# Fitting a minibinder to glutamyl-tRNA amidotransferase

The surface to be covered on bacterial glutamyl-tRNA amidotransferase is helical and largely polar, with a leucine and a methionine set among lysines and arginines. An 84-residue minibinder lays its third helix across it, and every swap below falls in that helix. The complexes are computer models and the binding outcomes are predictions drawn from them, so neither is measured.

Target sequence: MLRERFTQELKDAMRAGEKRKLATIRLIQSALKDKDIELRGAGKGEASDEEILAMLQKMIKQRQESATIYAENNRDELAAQENEEAAIITSFLPKQLDESEMRAAIEAEIAEQGASSMKDMGKVIGGLRGKYAGRMDFGKASGVVKEMLSG

Starting binder: SKRKERFLKALKELLEVLNEIEKKGDKDEKKAVKEAKKELFKLAKAVKKDASKDKIIDKAVALQAAVLDVSWFQRLALKRKLSQ

Here is the predicted structure of the unmutated complex.
Amino acid sequence: MLRERFTQELKDAMRAGEKRKLATIRLIQSALKDKDIELRGAGKGEASDEEILAMLQKMIKQRQESATIYAENNRDELAAQENEEAAIITSFLPKQLDESEMRAAIEAEIAEQGASSMKDMGKVIGGLRGKYAGRMDFGKASGVVKEMLSG
Amino acid sequence: SKRKERFLKALKELLEVLNEIEKKGDKDEKKAVKEAKKELFKLAKAVKKDASKDKIIDKAVALQAAVLDVSWFQRLALKRKLSQ
């Protein structure tokens, strides 16, 4: 489903002459091929939609970090390029949970898992990744889980 | 036209790079290069015959997919050439 979307939007970008979008989708497809090769080498087959969404989130984070560095060094054109690429990649993600939705999901998962301590962190996060792939920042979610389990 | 000539020249340059990879590649890479060359020739033929924009785009996407199977190149020069 995501793979088919990448192909269709690549064609649309070619038709519309949207060079930045075209280049960004090509970067996505290249990263996806690398991921498929990595997983196949580990005997796991090709990337699932969950794994593709995690890949996209990593690509976004990397570009946001680069944009910050470029902006701090007065390279505004390069920062803008990184931010534009990040925005294009973000368009492939599903609808994001807001802060209250994320906290509610975390509370529900903690209750469902019977989680009471930091030992349970991995299974709580694992459950959230399965249910909310691409819909929340799992680094931020980990901090919230730690807060709730410590208190 | 000048755009058509530049496009066909870029495809010829891509073919030369694919041939170099084929000489040095293992069995799987040689197979991937053969498939990429098939798609390249289909695209070049469509361009020479002034096929519709949609047909050219479909063949360009097919070529890109085949090039991505050429593992060494997906990271480097072929991506740059295809972005033209």

Each mutant is made from, and compared with, the reference: the best design so far, initially the starting binder. Swaps always name binder residues.

## L68I

Problem: L68 rests against target Q29 and S30. After L68I, is binding predicted to be more or less avid?

Solution: Apparently neither, so the reference stays. The binder shifts, and I68 meets target Q29 and K33. Binder Q64, D69 and W72 gain packing while Q74 loses its contacts, changes that may cancel out.

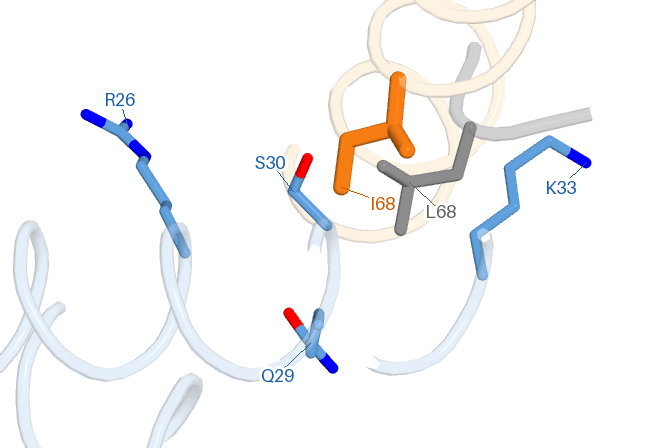
L68I, with the old side chain gray, the new one orange, and target R26, Q29, S30 and K33 blue. Each close-up shows one of several predicted models, with close polar atoms joined by dashes; some don't hold up in repeat predictions, and the text doesn't count them.

## Q74M

Problem: Q74 lies against target K33 and hydrogen-bonds to D34. How does Q74M affect the thermodynamic favourability of binding?

Solution: It is predicted to go down, and no reliable pose emerges. Methionine may suit these charged neighbours poorly. The missing hydrogen bond alone is an unlikely cause, since L68I loses it harmlessly.

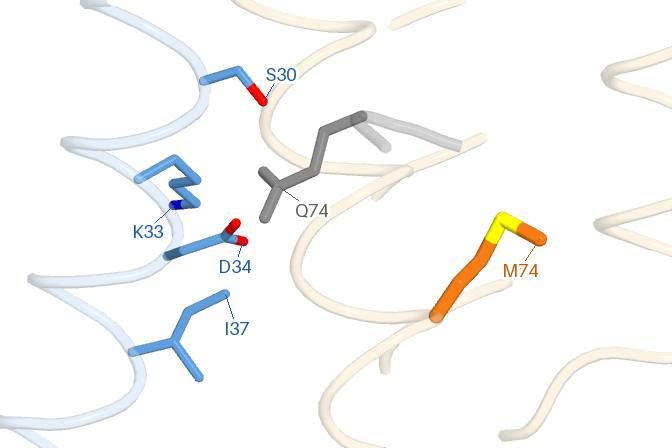
Q74M overlaid on the reference pose, beside target K33 and D34.

## D58Y/K79N

Problem: D58 forms a salt bridge with target K11, and K79 grazes target L27. Is it correct to say that D58Y/K79N outperforms the reference?

Solution: No, it is predicted to underperform, and its placement is uncertain. Losing the salt bridge is a plausible cause, though neither swap is tested alone.

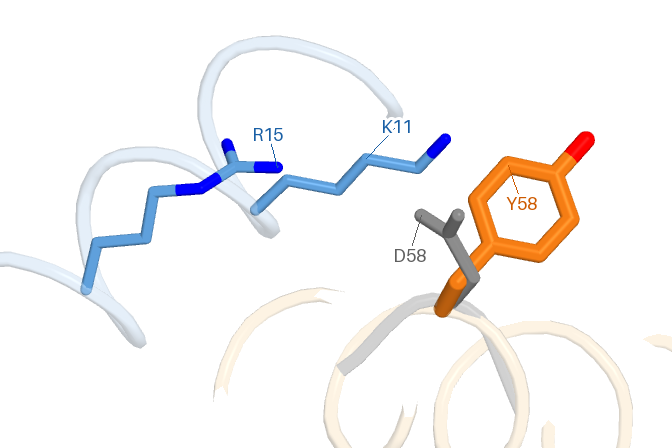
D58Y overlaid on the reference pose, near target K11 and R15.

## D54T/L68P

Problem: D54 pairs with the charge of target R15, and L68 touches target Q29 and S30. What is the predicted effect of D54T/L68P on binding?

Solution: Negative. The model finds no dependable pose. Threonine removes a charge and proline tends to break helices, so either could be responsible.

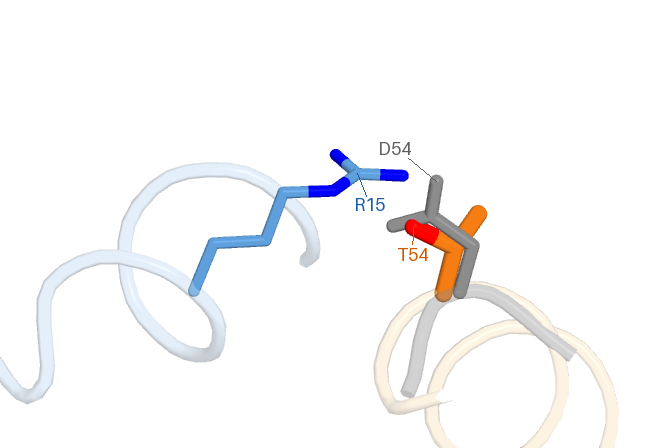
D54T on the reference pose, beside target R15.

## Q74L

Problem: Q74 contacts target K33 and D34. True or false: Q74L weakens binding.

Solution: True, predicted binding is weaker, with no trustworthy pose. Leucine and methionine both fare worse than glutamine, suggesting that this position prefers a polar side chain.

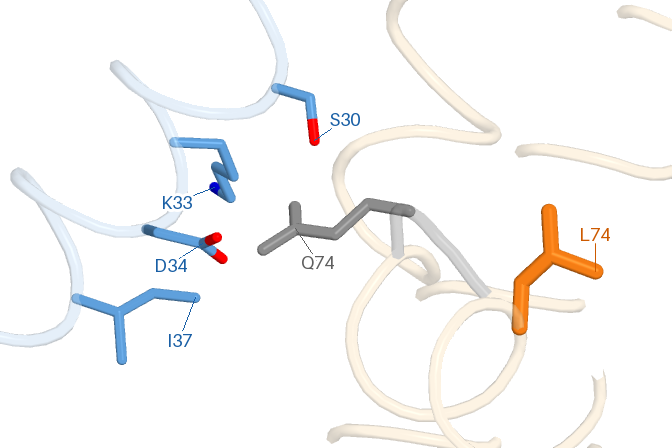
Q74L on the reference pose, with target K33, D34 and I37.

## D54A/I57V

Problem: D54 bridges to target R15, while I57 nestles among target K11, M14 and R15. After D54A/I57V, does the binder hold on more or less avidly?

Solution: Less avidly, the prediction suggests. The new contacts are uncertain, but the cost could come from the lost charge pair, the smaller hydrophobic side chain, or both.

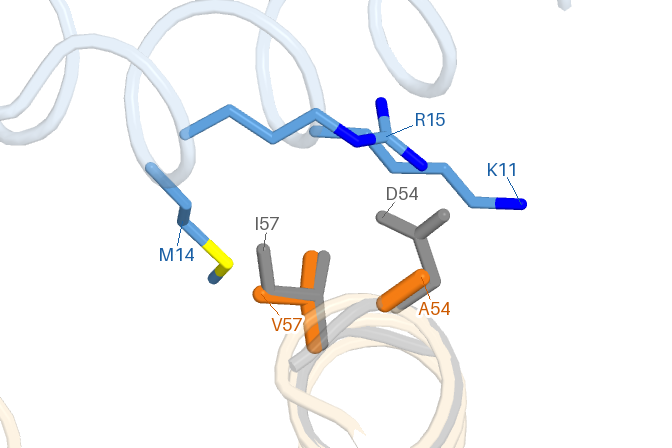
D54A/I57V on the reference pose, with target K11, M14 and R15.

## S83K

Problem: S83, near the binder's end, only brushes target R26. What does S83K do to the thermodynamic favourability of binding?

Solution: Computed favourability falls, and the pose is unresolved. A lysine this near the target's arginine may be repelled.

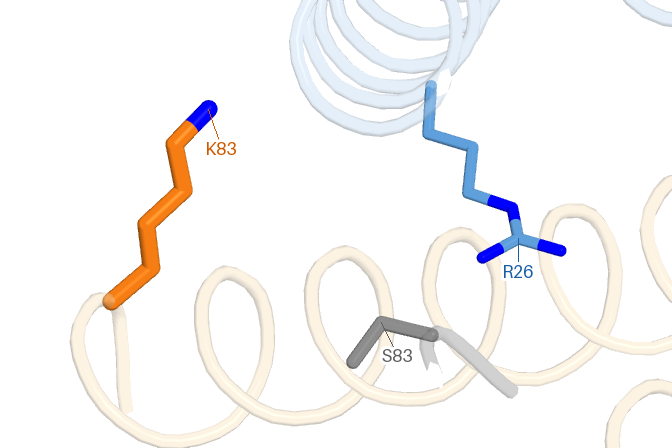
S83K on the reference pose, near target R26.

## S83Y

Problem: S83Y puts a ring in place of that same lightly touching serine. Is it fair to say that this mutant outperforms the reference?

Solution: No, predicted performance is on par, and the starting binder remains the reference. Y83 leans on target R26, while binder Q74 loses its hydrogen bond to target D34. Tolerance of tyrosine suggests that lysine's trouble is charge rather than size.

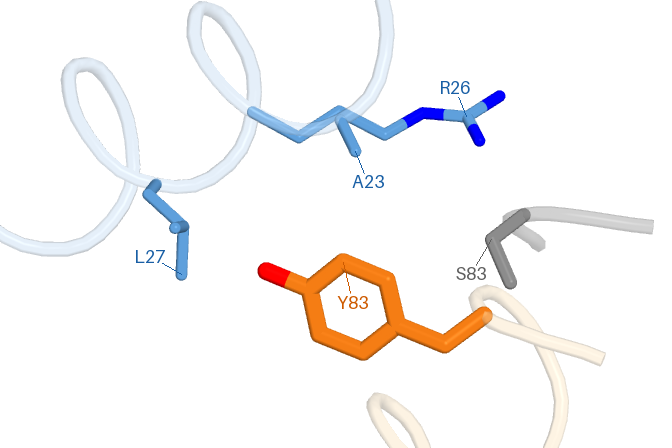
S83Y with target A23, R26 and L27.

## Q64N/L68I

Problem: Q64 lies against target R26 and hydrogen-bonds to R26 and Q29, while L68 touches target Q29 and S30. What is the predicted effect of Q64N/L68I on binding?

Solution: Positive, and this mutant becomes the reference. In a shifted pose, N64 keeps those hydrogen bonds and adds contact with target L10, while I68 spans target Q29, S30 and K33. Binder D69 and W72 settle against target K33, and W72 hydrogen-bonds to target D34. Binder Q74 disengages, and K53 loses its hydrogen bond to the backbone of target R15. Since L68I alone is neutral, the shorter amide at 64 probably makes the difference, at least alongside I68.

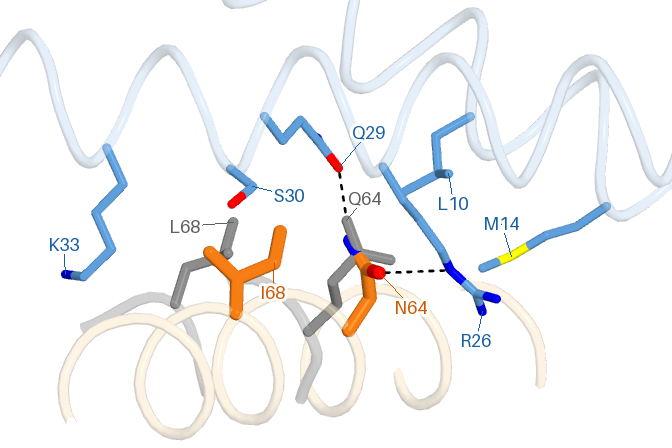
Q64N/L68I with target L10, R26, Q29, S30 and K33.

## N64V/I68D

Problem: N64 hydrogen-bonds to target R26 and Q29, and I68 covers target Q29, S30 and K33. True or false: N64V/I68D makes a weaker binder.

Solution: True, it is predicted to be far weaker, with no convincing pose. Valine's side chain cannot hydrogen-bond, and aspartate puts charge into a packing site. Both may contribute.

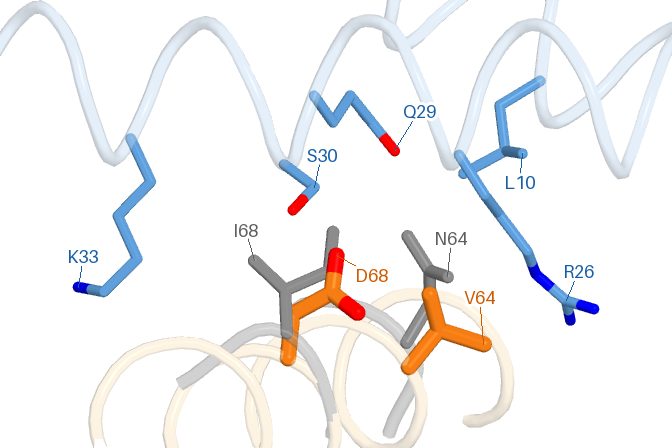
N64V/I68D on the reference pose, with target R26, Q29 and K33.

## I57V/R75L

Problem: I57 sits among target K11, M14 and R15. Binder R75 hydrogen-bonds to target S30 and forms a salt bridge with D34. After I57V/R75L, is binding more or less avid?

Solution: Far less avid, according to the model, which cannot place the binder reliably. Losing arginine's polar contacts may compound looser packing at 57, but the two effects are not separated.

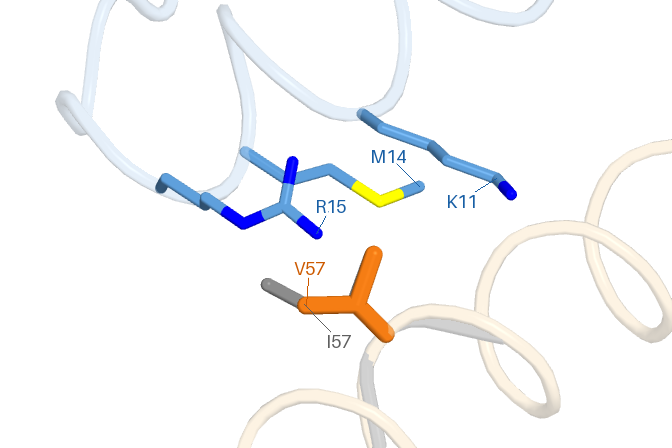
I57V on the reference pose, with target K11, M14 and R15.

## I68V

Problem: I68 presses against target Q29, S30 and K33. How is the thermodynamic favourability of binding affected by I68V?

Solution: It drops sharply in the prediction, leaving the pose uncertain. Valine is just one carbon smaller, so this site appears to need isoleucine's extra reach.

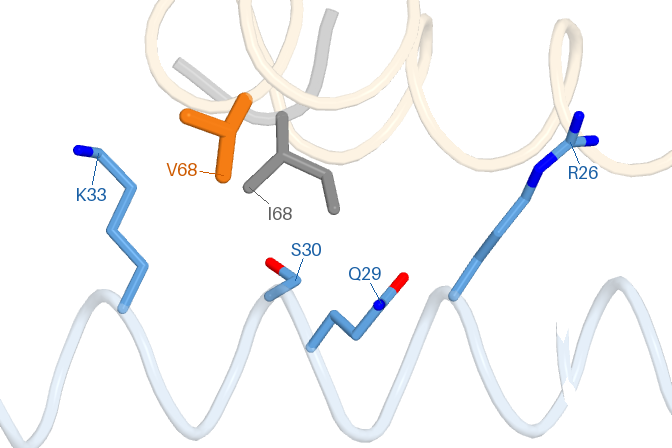
I68V on the reference pose, with target Q29, S30 and K33.

## D54E/I68E

Problem: D54 pairs with target R15, and I68 contacts target Q29, S30 and K33. Is it correct that D54E/I68E outperforms the reference?

Solution: No, it is expected to underperform badly, and its contacts are unclear. D54E preserves charge, making the new charge at 68 the likelier cause, though that swap is not isolated.

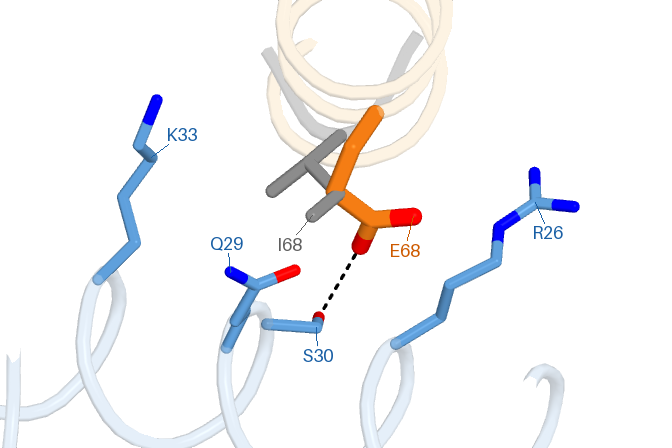
I68E with target R26, Q29, S30 and K33.

## S71E/F73Y

Problem: Neither S71 nor F73 touches the target consistently. What is the predicted effect of S71E/F73Y on binding?

Solution: Positive, and strongly so, making this the new reference. E71 forms a salt bridge with target R26, while Y73 makes no lasting contact. Binder I68 stops packing against target S30, as does W72 against target D34. The new charge pair is the likeliest explanation, but tyrosine may share the credit.

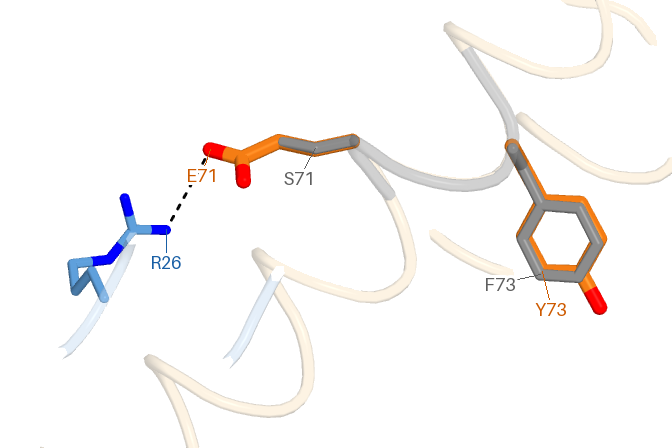
S71E/F73Y with target R26.

## K53M/I68M

Problem: K53 lies along target R15, and I68 meets target Q29 and K33. True or false: K53M/I68M weakens binding.

Solution: True, modelled binding weakens. M53 finds no stable partner, M68 trades target K33 for S30, and binder N64 loses touch with target L10. Any of these losses might account for the decline.

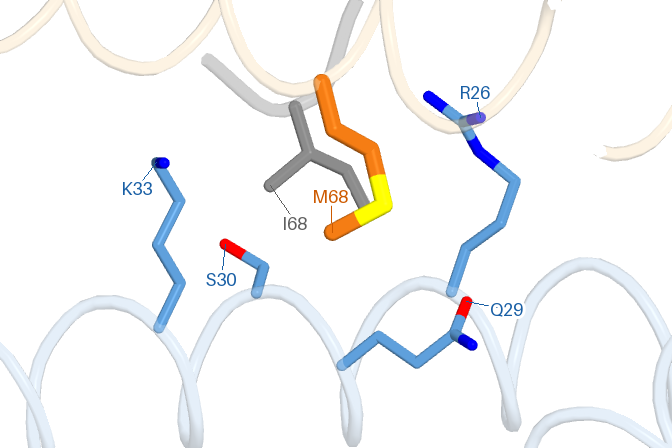
I68M with target Q29, S30 and K33.

## W72A

Problem: W72 covers target K33 and I37 and hydrogen-bonds to D34. After W72A, does the binder bind more or less avidly?

Solution: More avidly, the prediction suggests, and the swap is kept. A72 retains only the contact with target K33, while binder Y73 now reaches target I37. Removing the bulky ring may give the neighbouring tyrosine room to settle.

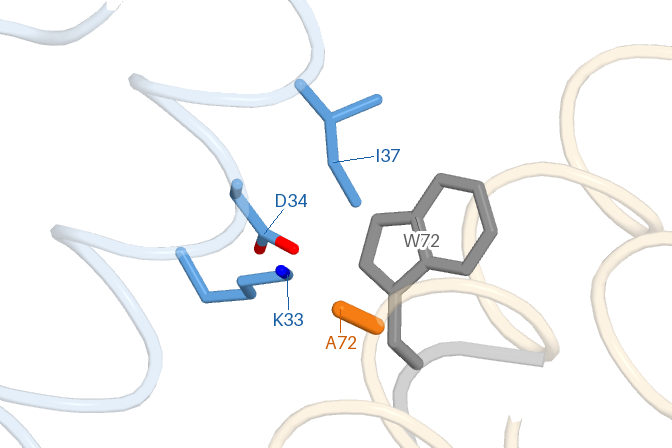
W72A with target K33, D34 and I37.

## What this target wants

The best design of the series is Q64N/L68I/S71E/W72A/F73Y. It is predicted to bind far better than the start, through a confidently modelled interface.

Final binder: SKRKERFLKALKELLEVLNEIEKKGDKDEKKAVKEAKKELFKLAKAVKKDASKDKIIDKAVALNAAVIDVEAYQRLALKRKLSQ

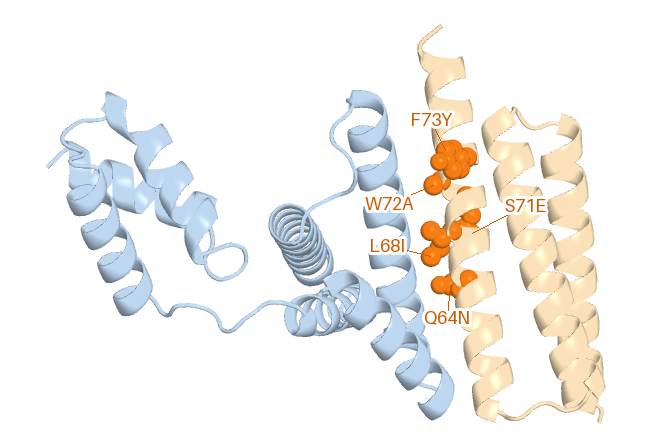
The final complex, with the target pale blue, the binder pale orange and side chains that differ from the start as orange spheres.

The predictions favour a helix that answers the target's charges: binder D54, D58, D69 and E71 pair with target R15, K11, K33 and R26 respectively, and binder R75 pairs with target D34. Hydrophobic binder residues I57, A60 and V61 cover target M14, with V61 also reaching L10. Several of these roles rest on modelled contacts alone.

At the centre, the predictions favour a short amide at 64, hydrogen-bonded to target R26 and Q29, together with isoleucine at 68. Further along they favour a small residue at 72, beside a tyrosine at 73 that rests on target I37 and hydrogen-bonds to R40.

Single swaps argue against valine at 68, greasy side chains at 74 and lysine at 83. Paired swaps caution, less specifically, against proline, methionine or acids at 68, trimming I57, and removing salt bridges.